Scientist: The surface this nanobody covers on its target, a phage protein, combines a helix, nearby loops and parts of several strands.

The target is: MTHEAILNQLGYTPNEALSLQLARIEDNTQGYEKIIKHILDLHEALKTDESYVAMSNSNDYFKIKIDATGEISASDAMEKINHFADKYKVNLQKVEGKPTYYILGFAA

The starting nanobody is: QVQLQESGGGLVQPGGSLRLSCAASGFKLGEFSMSWVRQAPEKGLEWVSTITYNGDNTYYKDSVKGRFTVSRDNAKNTLYLQMNSLKPEDAAQYYCARGAVTEDISKLGEDDLRGQGTQVTVSS

Predicted starting complex, target first:
Amino acid sequence: MTHEAILNQLGYTPNEALSLQLARIEDNTQGYEKIIKHILDLHEALKTDESYVAMSNSNDYFKIKIDATGEISASDAMEKINHFADKYKVNLQKVEGKPTYYILGFAA
Amino acid sequence: QVQLQESGGGLVQPGGSLRLSCAASGFKLGEFSMSWVRQAPEKGLEWVSTITYNGDNTYYKDSVKGRFTVSRDNAKNTLYLQMNSLKPEDAAQYYCARGAVTEDISKLGEDDLRGQGTQVTVSS
């Protein structure tokens, strides 16, 4: 997939600065090619829970944000995230005290 | 320790100018695109400008285009925002942020690297 296609699917309007950040995430994410399609599928699944995948501005990873306003939606988002990580063997790092995870990459 | 520190804010009359600085420590600024965002009292965060890592591309919110200029000096590890023709609506706390922040500001969260901010006040 092109950078533009990935950025569009994540809800960005593509530009050179965003493409450069995506390239850094690609280089820093273990097994990126193996999991990028699953990351985009997770993003689509999270939309019904007011949640999403985005590029981090704090490091060179994708992040998962749980922005759900209700307990049912937040629990549903968590279930999808856990299923994604377990099924595709993806390492996540929880941001302490926040409803946010970094996608570190394929675990082996 | 990775940090960003803004400076150069102050009180200015309408039509005046200010130059904001953002000093980076703990990382090489020249490896990252950088952005300016702002927040007025009782309002949400608003994207202002973005510049690519080498300065070749700059992007501006429509309401500041032609009045503000983002620039960088990678040798000094510093980002700048030259603000001309300032209006009362430009009064805000200004923050620099690492990375490409865009008009979809909802994706910039408390988990993202940014400084403490510098206050710009515009009064007649």

How are the candidates judged?

Colleague: Each is compared with the working design, the best so far. All structures and effects come from computed predictions rather than measurements. Numbering is sequential along each chain, with no antibody scheme.

Scientist: Should I prioritize A100H?

Colleague: No, predicted binding falls sharply. Ala100, in the binder's CDR3 loop, nestles against target Ala17 and Leu18. Histidine yields no reliable pose, perhaps because its ring needs more room than a methyl group.

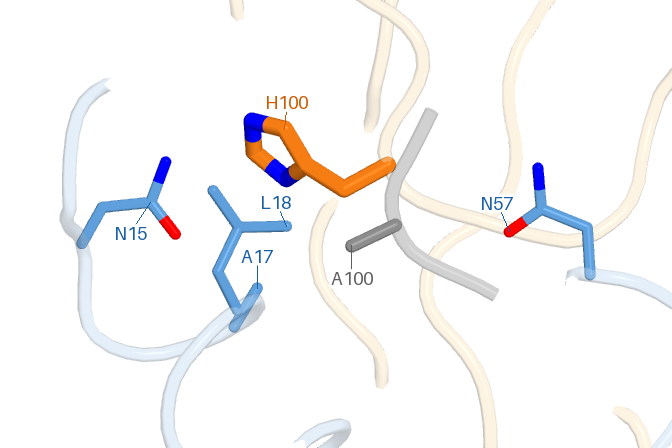
A100H beside target Ala17 and Leu18, with the old side chain gray, the new one orange and target residues blue. Here and below, any dashes link polar atoms that lie close in one sampled model; the description keeps to bonds found in a majority of the models.

Scientist: Do E31N and T102R together weaken or strengthen binding?

Colleague: They weaken predicted binding. Glu31 in CDR1 hydrogen-bonds through its backbone to target Arg24, while Thr102 in CDR3 rests on target Leu18. Long, charged arginine may suit that leucine poorly, but the new pose is uncertain and neither mutation is isolated.

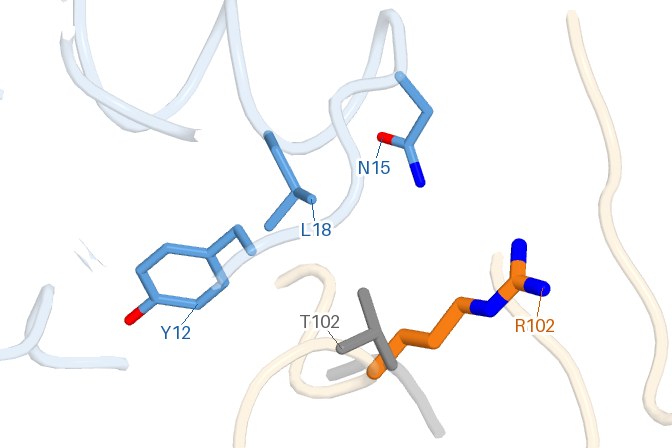
T102R laid onto the earlier pose, near target Tyr12 and Leu18.

Scientist: Does Y59G damage binding?

Colleague: It does; modelled binding suffers. Tyr59 in CDR2 lies against target Asn15 and hydrogen-bonds to the backbone of target Glu16. Glycine has no side chain for either job, and no dependable pose emerges.

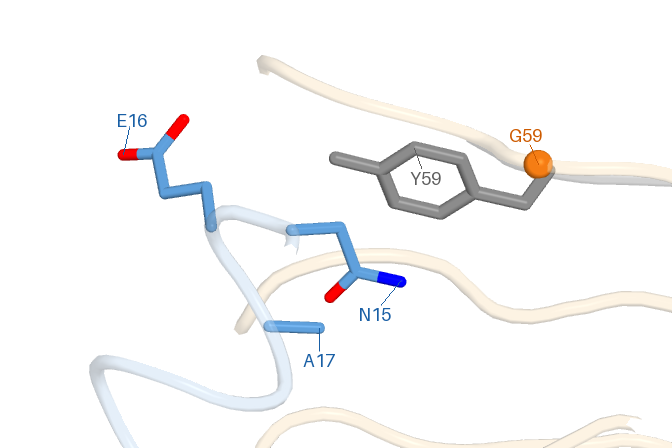
Y59G near target Asn15 and Glu16.

Scientist: Is G99L worth prioritizing?

Colleague: No, expected binding falls. Gly99 in CDR3 only grazes target Asn57, and leucine's placement is unclear, so contacts explain little. The loop may need glycine's small size or flexibility.

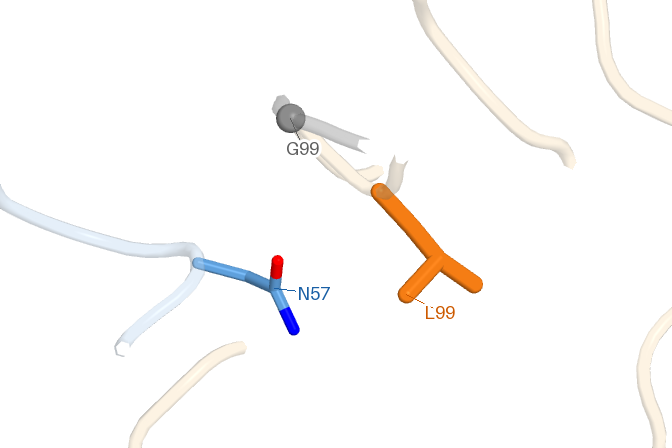
G99L beside target Asn57.

Scientist: Which way do T50Y and V101N move binding?

Colleague: They are predicted to weaken it. Thr50 in CDR2 brushes target Ala17, and Val101 in CDR3 brushes target Asn57. These marginal contacts and an unresolved new pose leave the cause open.

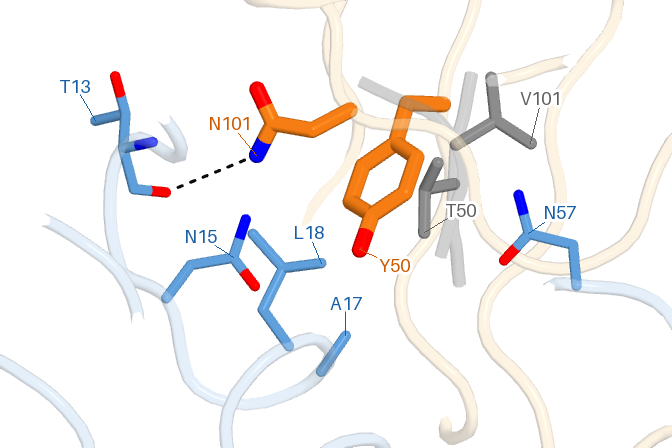
T50Y and V101N near target Ala17 and Asn57.

Scientist: Assess whether Y53A with D112L damages binding.

Colleague: It does, in the prediction, and the pose becomes doubtful. Tyr53 in CDR2 covers target Leu20. Asp112 in CDR3 forms a salt bridge with target Lys63 and a hydrogen bond to target Asn57's backbone. Alanine offers less packing surface and leucine has no charge, so either could contribute.

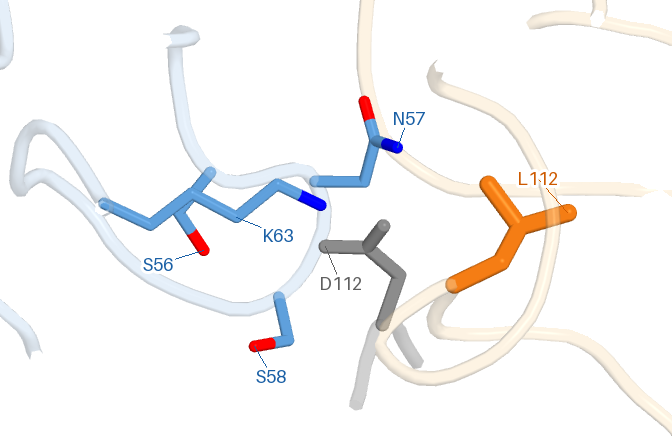
D112L near target Asn57 and Lys63.

Scientist: Should I put R98D high on my list?

Colleague: No, computed binding drops. Arg98 in CDR3 donates a hydrogen bond to target Ser58's backbone. The short aspartate side chain cannot donate one, a plausible cause, although its own contacts are uncertain.

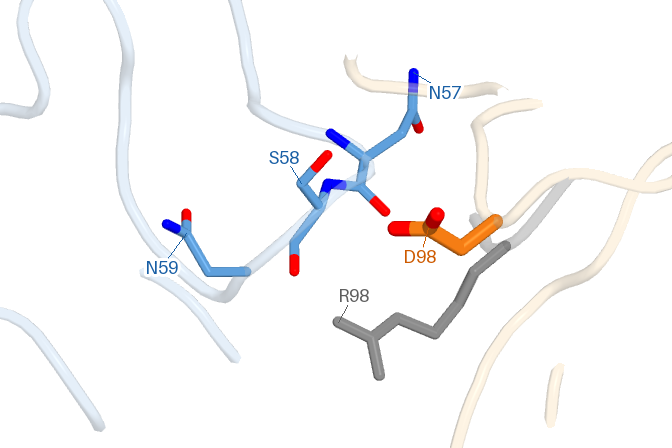
R98D laid onto the earlier pose, near target Asn57, Ser58 and Asn59.

Scientist: Do E110W and D112H make binding weaker or stronger?

Colleague: Far weaker, by prediction, with no convincing pose. Glu110 in CDR3 hydrogen-bonds through its backbone to target Lys98, and bulky tryptophan might displace that stretch of loop. Histidine lacks the negative charge that pairs binder Asp112 with target Lys63. Either or both could be responsible.

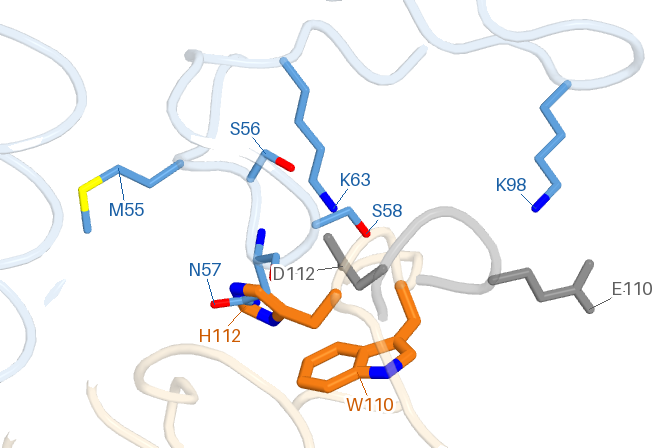
D112H and E110W laid onto the earlier pose, near target Asn57, Lys63 and Lys98.

Scientist: Does F32Q weaken or strengthen binding?

Colleague: It strengthens predicted binding and enters the working design. Phe32 in CDR1 leans on target Arg24, which glutamine scarcely reaches here. Meanwhile, binder Arg98 gains packing against target Asn57 and Asn59, despite approaching the like charge of target Arg24. Replacing the rigid ring may let Arg98 settle against that loop.

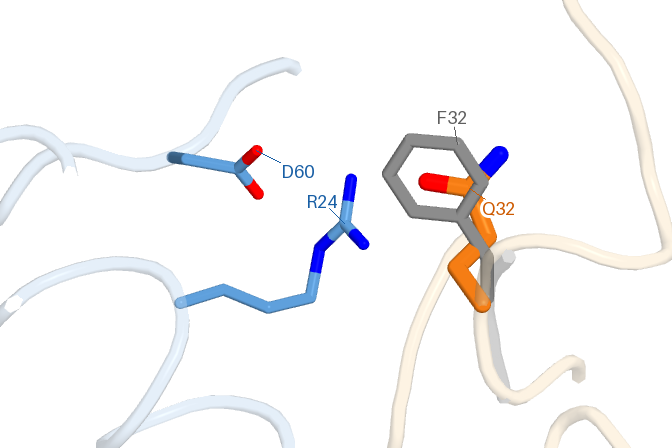
F32Q near target Arg24 and Asp60.

Scientist: Do T102S and K107R harm binding?

Colleague: They don't; predicted binding improves, and both carry forward. Ser102 keeps threonine's contact with target Tyr12 but loses target Leu18. At CDR3 position 107, arginine retains packing on target Tyr12 and Ala54 and the backbone bond to target Lys63. It trades contact with target Gly11 for target Tyr52 and a hydrogen bond to target Leu10's backbone. Those new contacts may help, but the gain belongs to the pair.

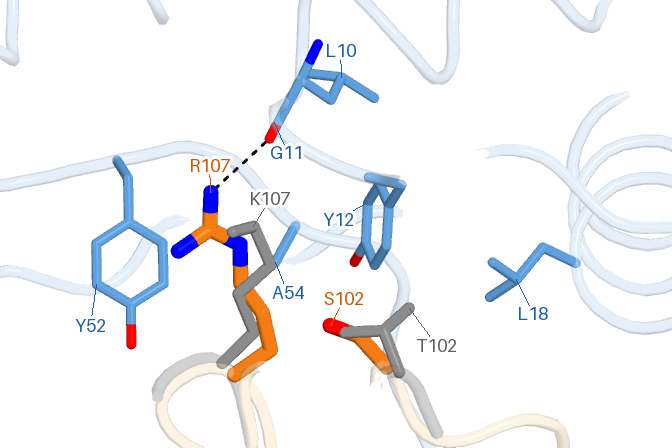
K107R and T102S near target Leu10, Tyr12, Leu18 and Tyr52.

Scientist: Would you prioritize G99A with D112S?

Colleague: No, predicted binding falls steeply, with no trustworthy pose. Binder Gly99 lightly touches target Gln21 and Asn57, and alanine might constrain the loop. Serine cannot reproduce Asp112's salt bridge to target Lys63. Either could matter.

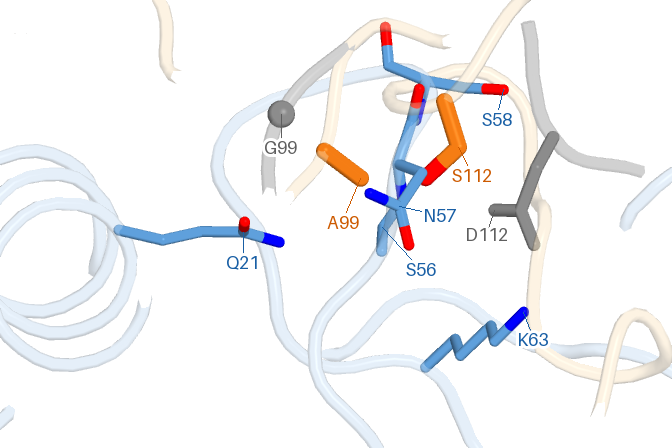
D112S and G99A laid onto the earlier pose, near target Gln21, Asn57 and Lys63.

Scientist: Is binding weaker or stronger with Q32F and Y53R?

Colleague: Much weaker, as modelled. In the working design, Gln32 now rests against target Arg24, and Tyr53 against target Leu20. Neither replacement holds a steady contact. The pose shifts, costing binder Glu31 and Tyr59 their hydrogen bonds and binder Thr52 its contact with target Leu20. Q32F undoes a favorable mutation, and arginine may also suit the nonpolar leucine poorly.

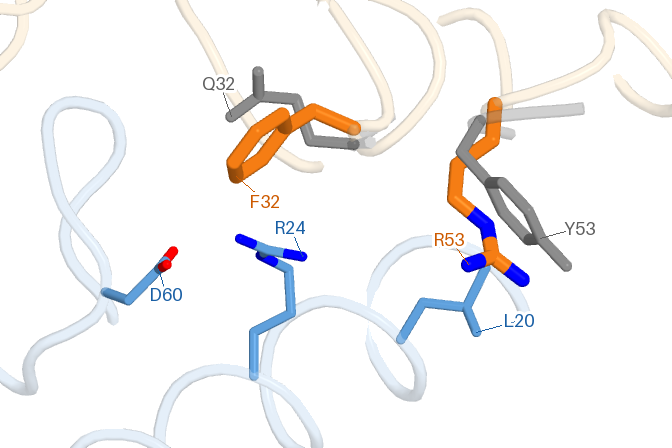
Y53R and Q32F near target Leu20 and Arg24.

Scientist: Assess whether R107K with L108F damages binding.

Colleague: It doesn't; computed binding improves, and both join the working design. Lys107 gives up arginine's contacts with target Leu10 and Tyr52, but packs against target Gly11 and hydrogen-bonds to its backbone. Phe108 in CDR3 meets target Asn57, as leucine does. A flat ring may cover that amide better, though the two effects aren't separated.

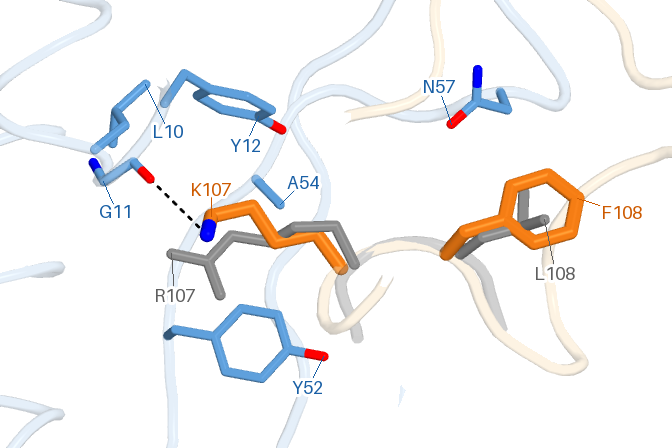
R107K and L108F near target Gly11, Tyr12 and Asn57.

Scientist: Should Y53L with V101F take priority?

Colleague: No, expected binding falls. Leu53 loses tyrosine's packing on target Leu20 and only skims target Arg24. Phe101 meets target Asn57 more fully than valine and adds a backbone bond to target Asn15. Binder Tyr59 loses its packing on that asparagine, and it and binder Asn57 rearrange around target Glu16. Disturbed CDR2 packing may outweigh the new contacts.

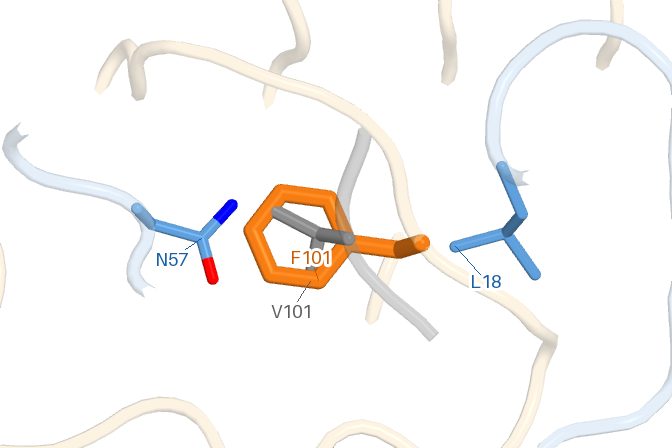
V101F near target Leu18 and Asn57.

Scientist: Do Y59K and F108H weaken or strengthen binding?

Colleague: They greatly weaken predicted binding, leaving the pose unsettled. Lysine removes the ring lying against target Asn15, while histidine puts a smaller, more polar ring where Phe108 meets target Asn57. Packing could suffer at both sites.

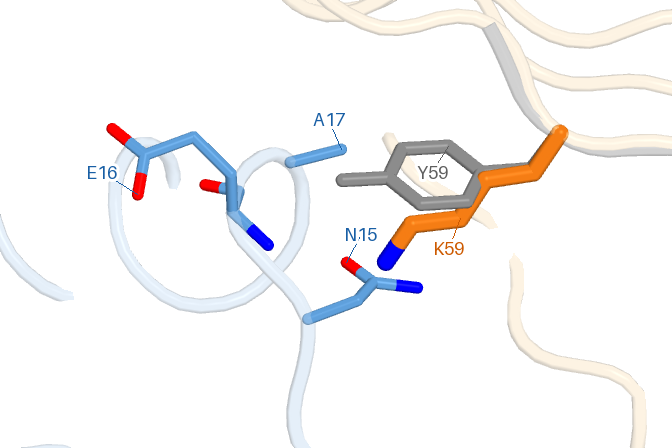
Y59K laid onto the earlier pose, near target Asn15 and Glu16.

Scientist: Does R98D damage binding in the current working design?

Colleague: It does; modelled binding suffers badly. Arg98 now lies along target Asn57, Ser58 and Asn59, hydrogen-bonds to that loop and forms a salt bridge with target Asp60. Aspartate cannot be placed reliably, but it would probably lose that reach and face a like charge.

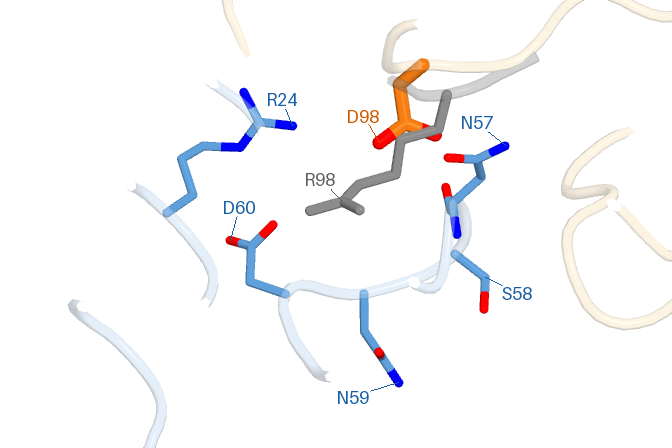
R98D near target Asn57, Asn59 and Asp60.

Scientist: Should I prioritize V101Q with D112N?

Colleague: No, predicted binding drops a long way, with no clear pose. Val101 makes only glancing contact with target Asn57, whereas Asp112 pairs with target Lys63. Asparagine keeps aspartate's approximate shape without its charge, suggesting that charge matters, though glutamine may contribute too.

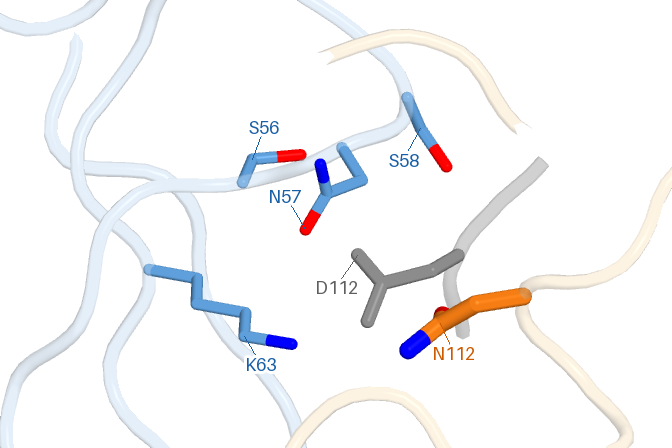
D112N laid onto the earlier pose, near target Asn57 and Lys63.

Scientist: Which design ranks highest overall?

Colleague: The one carrying F32Q, T102S and L108F, with position 107 back to lysine. Its interface is confidently modelled, and its predicted binding is far better than the start's.

Its sequence is: QVQLQESGGGLVQPGGSLRLSCAASGFKLGEQSMSWVRQAPEKGLEWVSTITYNGDNTYYKDSVKGRFTVSRDNAKNTLYLQMNSLKPEDAAQYYCARGAVSEDISKFGEDDLRGQGTQVTVSS

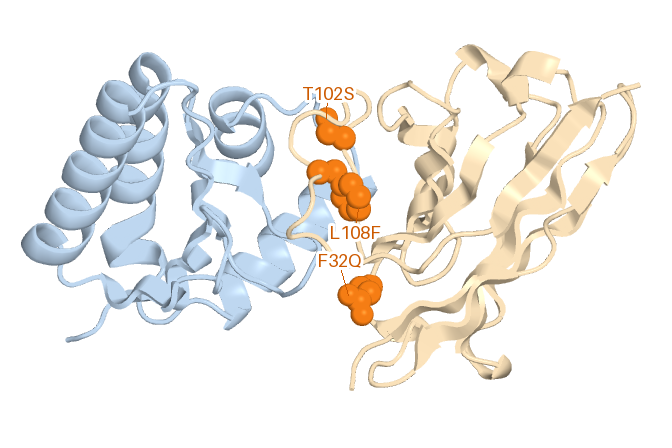
The final complex, with the target pale blue, the binder pale orange and the side chains changed by F32Q, T102S and L108F as orange spheres.

Scientist: What does this target want from a binder?

Colleague: The predictions favor a CDR3 that grips the target loop from Asn57 to Asp60 and complements the nearby charges. Binder Arg98 pairs with target Asp60, Asp112 with target Lys63, and Asp111, never varied here, with target Lys63 and Lys65. Lys107 lays a long side chain against target Tyr12 and Ala54. Small Ser102 and aromatic Phe108 accompany them, though each arrives with a partner mutation.

Along the target helix, the predictions favor aromatic Tyr53 and Tyr59 in CDR2, and polar glutamine over phenylalanine at binder position 32. They disfavor bulk at binder positions 99 and 100 and an acid at 98. Every candidate replacing Tyr53 or Asp112 also ranks lower, always alongside another mutation, so keeping both is the cautious choice.